Interviewer: The target is the ribosomal protein eL8/eL30/eS12/Gadd45 domain-containing protein.
Target sequence: MPGNILFALSLCRKAGALVMGFDSVKDSVGKGKAQLVLCAGDLSEGTRRRVGAFCEDWVEVADLPETQFALAQISKKTTGVFAVTDPELAKLCRKNLAAQAANQKEERPCQ
Starting binder: NEREIIIEEIIDLIEIYIELYRRLRRKIARAARGGGGEEEEEDEEEIETLQEILQQIADEIRYLYSLLA

Here is the predicted structure of the unmutated complex.
Amino acid sequence: MPGNILFALSLCRKAGALVMGFDSVKDSVGKGKAQLVLCAGDLSEGTRRRVGAFCEDWVEVADLPETQFALAQISKKTTGVFAVTDPELAKLCRKNLAAQAANQKEERPCQ
Amino acid sequence: NEREIIIEEIIDLIEIYIELYRRLRRKIARAARGGGGEEEEEDEEEIETLQEILQQIADEIRYLYSLLA
């Protein structure tokens, strides 16, 4: 599928450049390692606000259309907050998100 | 419209491929200078990882190109 963010995230995980979980991501941002922060589409409003707060203007935050259930294929655990620590892979993630948003073939996985 | 989306993704993947390929070449060149020790072990692992990532990107490009045929 063109513009598949799951493809991009799988590469990040393979490279050891994917940080998973709210606390781990917050730590990565605080240490200056996070290049892009990603939030699942079904992340609670409160949690999403907290992510925005610790990223402020330091790190870009992108909202994923995928649910935490769909993302569990990559993370192997239920979490809605991710960070990419490799600048080139973060660039790929940004491009795939933009392409995915332009692609009408996206549908809900369970429906 | 869909064709344009596919072409744009291919271009994006090629751009990332080129940057990661440059990184791979730099690591290979560094390893060839025979630094040895810890630096060589890190470069070797990174070389293997980059090669696998580049292969996956290349496979995706080939797949997307096949959709244009």
Every structure here is computed, and every effect on binding comes from how a structure prediction model scores the interface, not from measurement.

Interviewer: Step 1 takes the starting design as the parent, meaning the best design so far. Does E52->D + E60->H give this binder better affinity for the target than the parent has?

Designer: Both residues are on the binder's second helix. E52 forms a salt bridge with the target's K14, and E60 rests against the target's F7. The prediction is no, poorer affinity, so the parent stays. The model finds no dependable pose for the variant, so its new contacts can't be read. D52 would still be negative opposite K14, so a lost charge there is an unlikely cause, but the pair can't be separated.

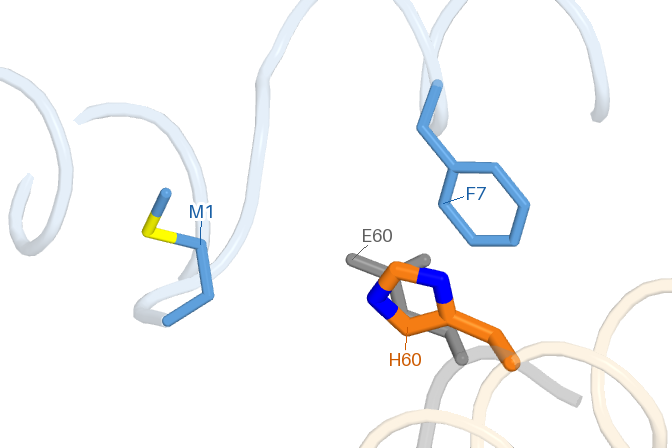
E60->H, with the old side chain in gray, the new one in orange and target residues M1 and F7 in blue. In every panel, a dashed line is a polar contact in that particular model; the text counts only contacts that most of the models share.

Interviewer: Step 2, same parent: E2->M + E9->A + R23->Q + Q56->L. I'm tempted to drop this set. Would that mean missing a better binder?

Designer: On helix 1, E2 has no lasting contact, E9 sits against the target's P2, and R23 pairs with the target's D86 in a salt bridge. On helix 2, Q56 lies over the target's L11 and K14. No, drop it; binding is predicted to decline. The variant's pose is too uncertain to interpret. One plausible cost is at 23, where neutral glutamine can't form a salt bridge with D86.

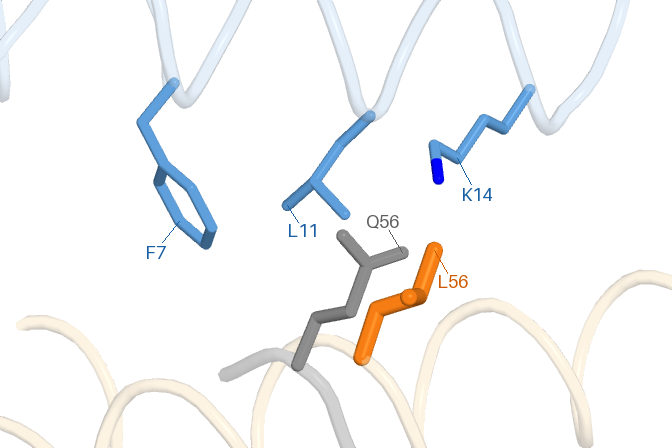
Q56->L beside target residues F7, L11 and K14.

Interviewer: Step 3, still from the starting design. Tell me what L13->Q + Y63->F does to affinity for the target.

Designer: L13, on helix 1, lightly touches the target's F7 and L92. Y63, on helix 2, just reaches the target's M1. The change is predicted to lower affinity, and the parent holds. No reliable contacts emerge for Q13 or F63. Glutamine is polar, which probably suits the nonpolar F7 and L92 less well than leucine does.

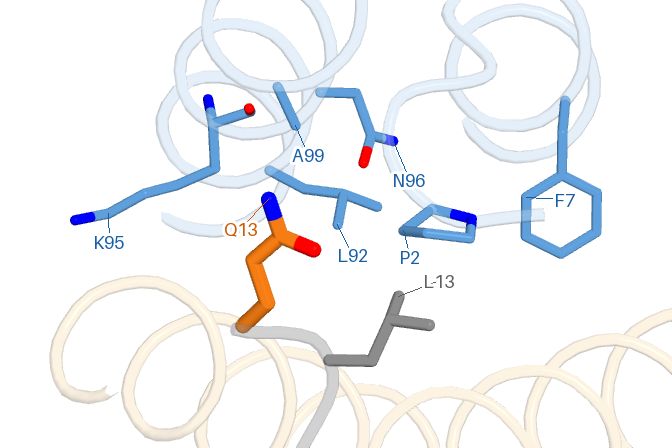
L13->Q with target residues P2, F7, L92, K95, N96 and A99.

Interviewer: Step 4 keeps that parent and stays on helix 1. Does E4->R + I5->R + E19->R give better affinity than the parent has?

Designer: E4 has no steady partner. I5 packs against the target's N103. E19 lies against the target's E88, negative beside negative. The model's answer is no, poorer affinity. It gives no trustworthy pose, and the known contacts don't explain the result: by charge alone, R19 ought to suit E88. The parent is unchanged.

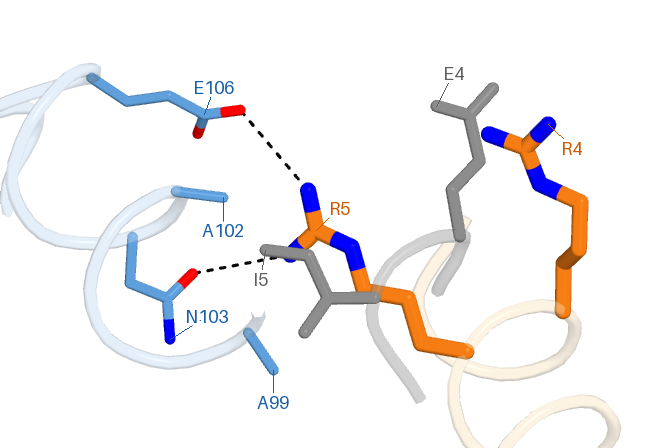
E4->R and I5->R near target residues A99, A102, N103 and E106.

Interviewer: Step 5, from the same parent, is L13->N + L64->R. If I drop it, do I miss a better binder?

Designer: L13 is the helix 1 leucine that grazes the target's F7 and L92. L64, on helix 2, packs against the target's P2. No, drop it; the variant is expected to bind less well. Its placement is unclear, so there are no new contacts to report. Both changes replace a greasy side chain with a polar or charged one beside nonpolar target residues, a likely reason for the loss.

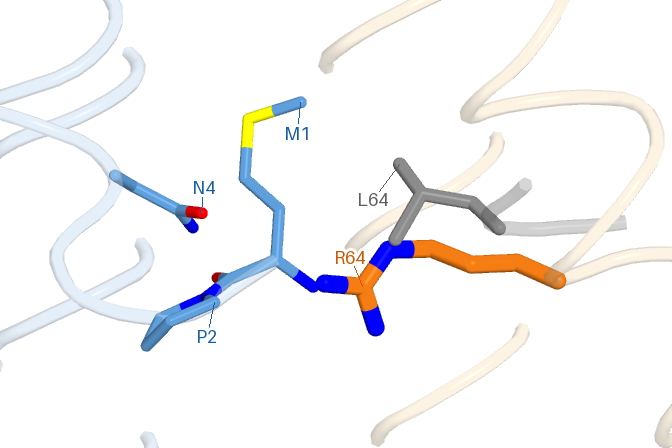
L64->R beside target residues M1, P2 and N4.

Interviewer: Step 6 has the same parent. What does D12->W + Q56->R do to affinity?

Designer: D12, on helix 1, packs on the target's K95 and forms a salt bridge with it. Q56, on helix 2, covers the target's L11 and K14. The predicted effect is lower affinity, so the parent remains. The model can't place the variant with confidence. Charge is the likely trouble: W12 gives up the negative partner for K95, and R56 brings a positive charge towards K14.

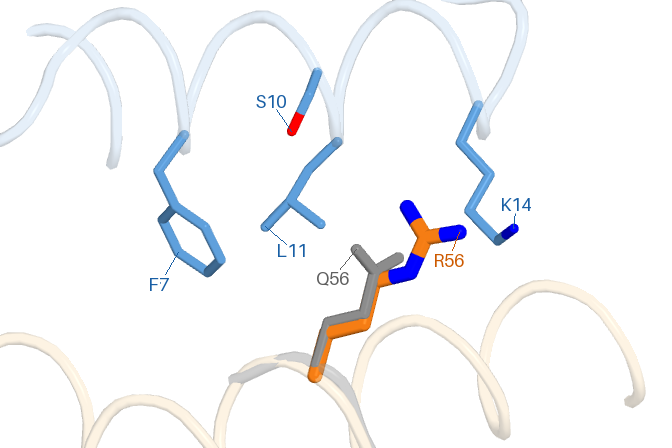
Q56->R, laid onto the parent's pose, with target residues F7, S10, L11 and K14.

Interviewer: Step 7, from the starting design once more: E9->S + E52->D. Does it give better affinity than the parent?

Designer: E9 sits against the target's P2, and E52 holds its salt bridge with the target's K14. Yes, better affinity is predicted, and this variant becomes the new parent. S9 only skims the target's P2, G3 and A99. D52 keeps the salt bridge and also packs against K14. Keeping a negative charge opposite K14 probably matters, though E52->D was also in the losing pair of step 1, so neither change can claim the gain.

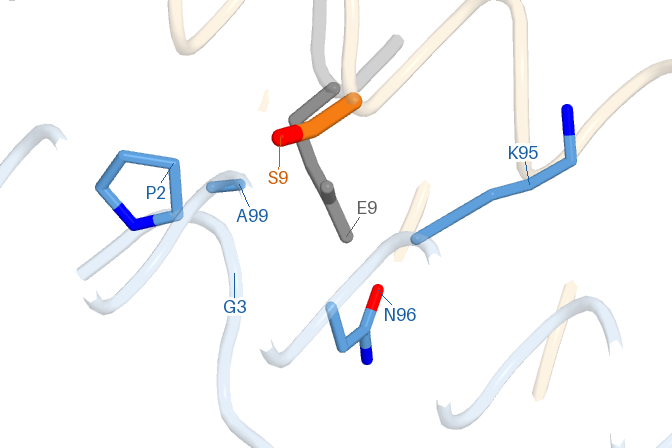
E9->S with target residues P2, G3, K95, N96 and A99.

Interviewer: Step 8 starts from that new parent: S9->T + I53->F + Y63->W + L64->M. I'm tempted to leave it out. Would I miss a better binder?

Designer: S9 skims P2, G3 and A99. On helix 2, I53 packs on the target's L11, K14 and A15, the side chain of Y63 hydrogen-bonds to the backbone of M1, and L64 covers P2. No, leave it out; binding is predicted to fall sharply. There is no dependable pose to read. The larger aromatic ring at 53 may fit poorly there, but four changes came together.

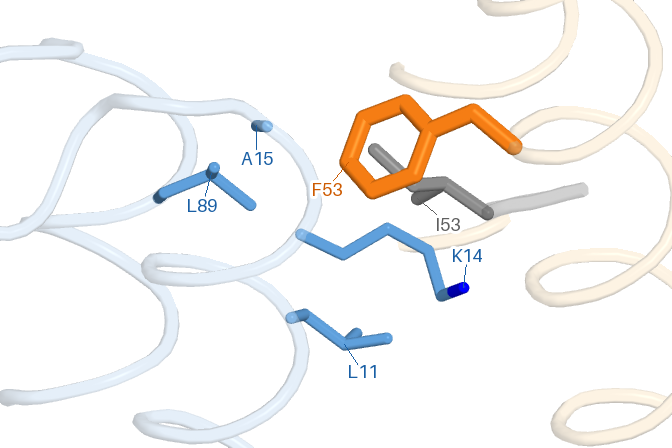
I53->F, laid onto the parent's pose, with target residues L11, K14, A15 and L89.

Interviewer: Step 9, same parent as step 8. Tell me what I53->Y + Y63->F does to affinity.

Designer: I53 has the target's L11, K14 and A15 under it, and Y63 has its hydrogen bond to the backbone of M1. The model predicts a large drop in affinity, so the step 7 design stays the parent. The variant's own contacts can't be trusted. F63 lacks tyrosine's hydroxyl, so that hydrogen bond is probably lost.

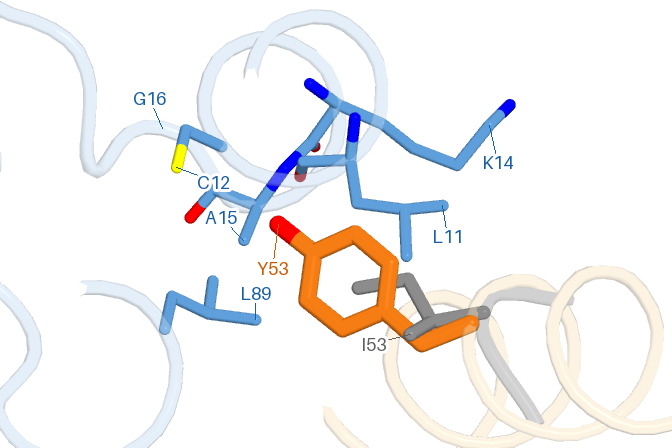
I53->Y, laid onto the parent's pose, with target residues L11, C12, K14, A15, G16 and L89.

Interviewer: Step 10, again from the step 7 design, changes helix 1 only. Does E8->Q + I16->T + E19->R + R25->Q improve affinity over the parent?

Designer: E8 and R25 have no steady contact. I16 packs on the target's L92. E19 lies against the like-charged E88. Yes, better affinity is predicted, and this design is the new parent. R19 now packs on E88 and forms a salt bridge with it, though it is also near the positive K91. T16 touches L89 and L92 only lightly, and Q8 and Q25 still contact nothing steadily. Elsewhere, S9 gains a side-chain hydrogen bond to the backbone of G3, while D12 loses its salt bridge with K95. Swapping repulsion for attraction at E88 is the likely benefit, though the set wasn't split.

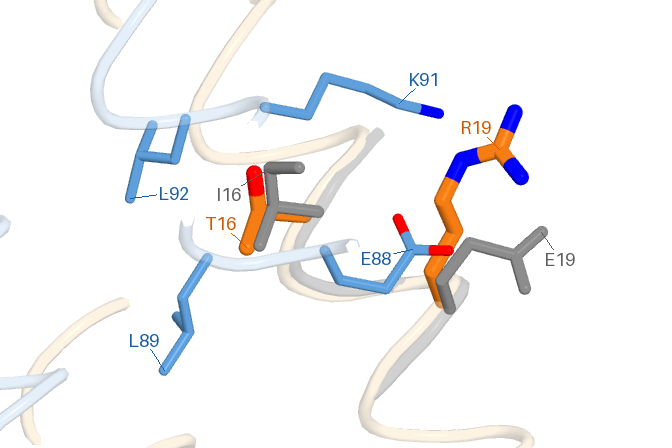
I16->T and E19->R with target residues E88, L89, K91 and L92.

Interviewer: Step 11, from the step 10 design: I5->M + L13->N + I53->Y. Is anything lost by dropping it?

Designer: I5 packs on the target's P2 and N103, L13 on F7 and L92, and I53 on K14 and A15. No, nothing is lost; binding is predicted to be much weaker. No clear pose comes out, and the parent stands. Polar asparagine is probably a poor match for F7 and L92, but its share of the loss is unknown.

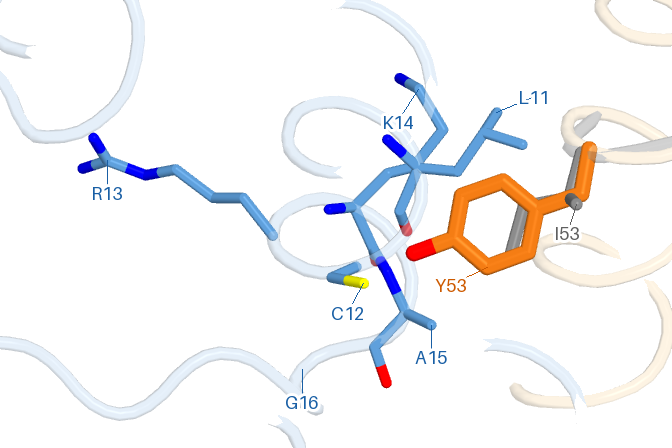
I53->Y, laid onto the parent's pose, with target residues L11, C12, R13, K14, A15 and G16.

Interviewer: Step 12, same parent, both on helix 2. What does E60->V + L64->V do to affinity?

Designer: E60 rests on the target's F7, and L64 on P2. The change is predicted to lower affinity by a wide margin, and the parent stays. The variant's contacts are unresolved. Valine is nonpolar, as F7 and P2 are, so the contacts alone don't explain the drop.

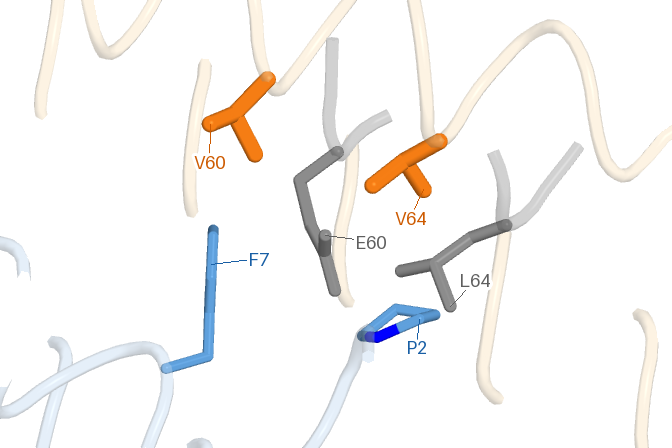
E60->V and L64->V with target residues P2 and F7.

Interviewer: Step 13, from the step 10 design: E2->M + I53->V + Q56->W. Does this bind better than the parent?

Designer: E2 touches nothing steadily, I53 packs on the target's K14 and A15, and Q56 on L11 and K14. Yes, better affinity is predicted, and the parent changes again. M2 now packs on M1 and P2. V53 keeps K14 and A15. W56 covers S10 as well as L11 and K14, and T49 gains contact with A15. Tryptophan's large nonpolar surface probably helps, though three changes share the result.

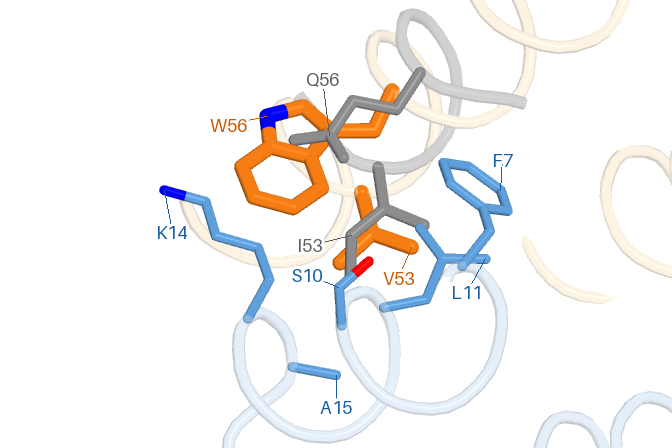
I53->V and Q56->W with target residues F7, S10, L11, K14 and A15.

Interviewer: Step 14, from the step 13 design: E15->R + R23->K. Should I worry about dropping it?

Designer: Both are helix 1 residues in salt bridges, E15 with the target's K95 and R23 with D86. No need to worry; binding is predicted to be far poorer, and the parent stays. The pose is unreliable. R15 would set positive against positive at K95, a likely source of trouble. K23 keeps its charge, so its part is less clear.

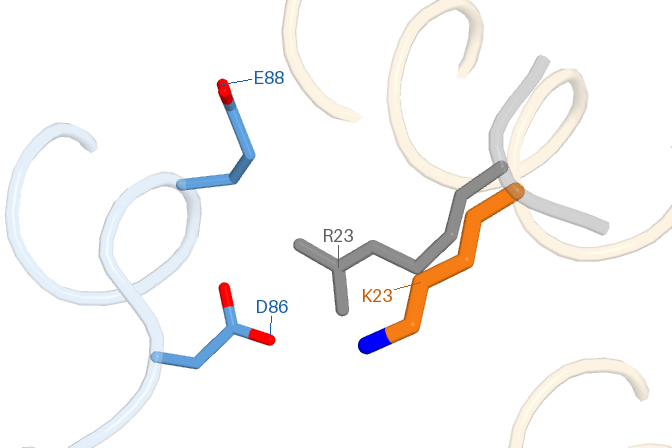
R23->K with target residues D86 and E88.

Interviewer: Step 15, same parent: E15->D + E40->G. What happens to affinity?

Designer: E15 has its salt bridge with K95. E40, on helix 2, has no steady contact with the target. Affinity is predicted to rise, and this becomes the parent. D15 keeps the salt bridge, and G40 still touches nothing. The negative charge facing K95 is preserved, but the contacts don't show where the improvement comes from.

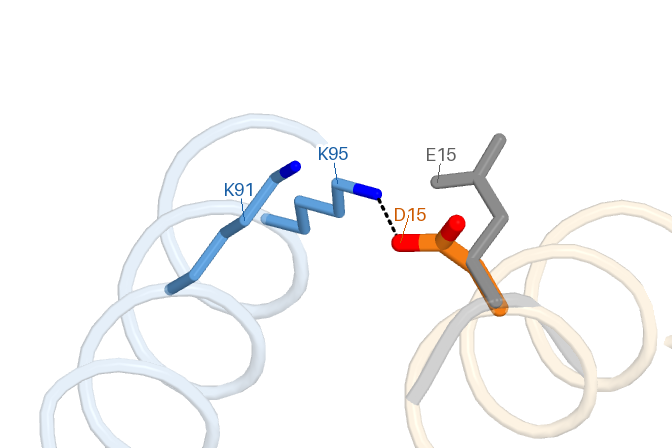
E15->D with target residues K91 and K95.

Interviewer: Step 16, from the step 15 design: M2->I + S9->R + V53->I + E60->I. Does it beat the parent on affinity?

Designer: M2 packs on the target's P2, S9 just meets G3, V53 covers K14 and A15, and E60 lies on F7. No, much poorer affinity is predicted, so the parent stays. The model reaches no firm pose. Arginine is far larger than serine and may not fit at 9, but the four changes can't be told apart.

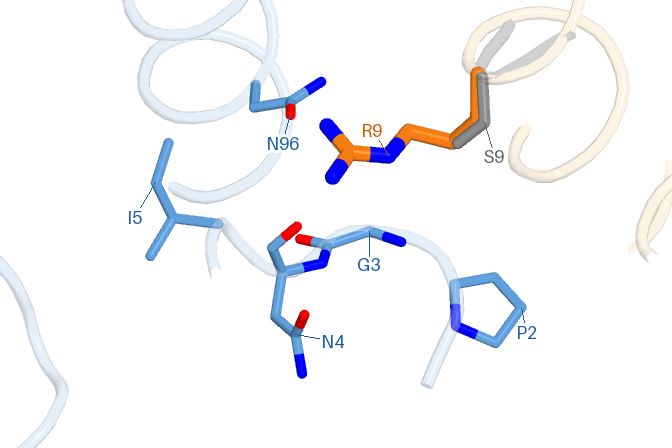
S9->R, laid onto the parent's pose, with target residues P2, G3, N4, I5 and N96.

Interviewer: Step 17, also from the step 15 design: I5->R + D12->M. Would dropping it cost me a better binder?

Designer: I5 packs on the target's P2 and N103, and D12 on K95. No, drop it; binding is predicted to weaken. This time the contacts are readable. R5 packs on P2, N103 and E107, with a hydrogen bond to N103 and a salt bridge to E107. M12 still packs on K95, and S9 now packs on P2. So extra contacts don't guarantee a better prediction. Methionine's lack of a negative charge beside K95 may be part of the cost.

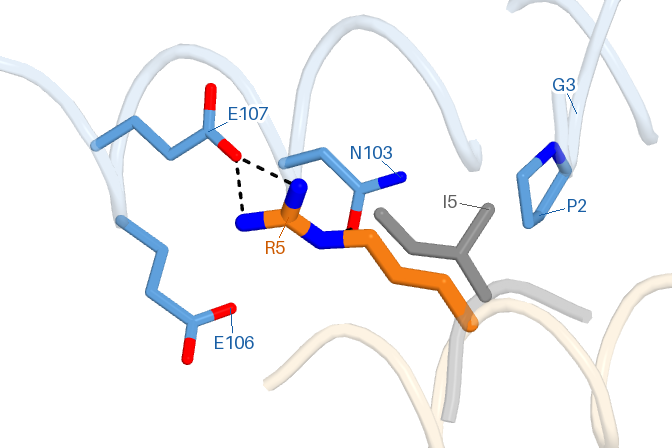
I5->R with target residues P2, G3, N103, E106 and E107.

Interviewer: So which design stands at the end?

Designer: The step 15 design, predicted to bind far better than the start. It carries M2, Q8, S9, D15, T16, R19, Q25, G40, D52, V53 and W56.
Final binder: NMREIIIQSIIDLIDTYIRLYRRLQRKIARAARGGGGEEGEEDEEEIETLQDVLQWIADEIRYLYSLLA

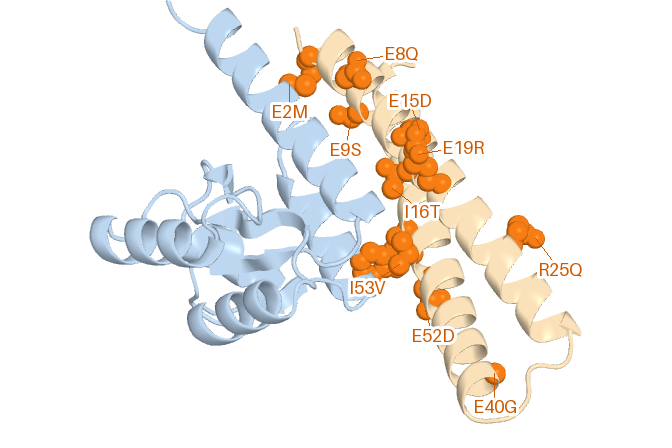
The whole final complex, with the target in pale blue, the binder in pale orange and the side chains that differ from the start as orange spheres.

Interviewer: What does this target want from a binder?

Designer: The predictions favor nonpolar side chains at one set of positions and well-placed charges at another. Among the nonpolar ones, I5 and L64 lie on the target's P2, and L13 on F7 and L92. Every replacement tried at these three, polar or not, sits in a losing set. At 56, tryptophan over S10, L11 and K14 is in a winning set, while leucine and arginine are in losing ones. At 53, over K14 and A15, the predictions favor a compact valine or isoleucine; phenylalanine and tyrosine appear only in sets that lose badly.

For charge, keep a negative residue at 52 for K14 and at 15 for K95, and aspartate at 12 beside K95. Keep arginine at 23 for D86. Arginine at 19 suits E88, although it also appears in a losing set. Avoid turning positive charge towards K14 or K95.

Serine looks best at 9, where alanine, threonine and arginine all come in losing sets. Keep Y63 for its hydrogen bond to M1's backbone. Keep E60 on F7 too, though the contacts don't say why histidine, valine and isoleucine fare worse.

All of this carries doubt, because no change was ever tested alone. E2->M, E19->R and E52->D each appear in both a losing set and a winning one, so a change is best judged together with its companions.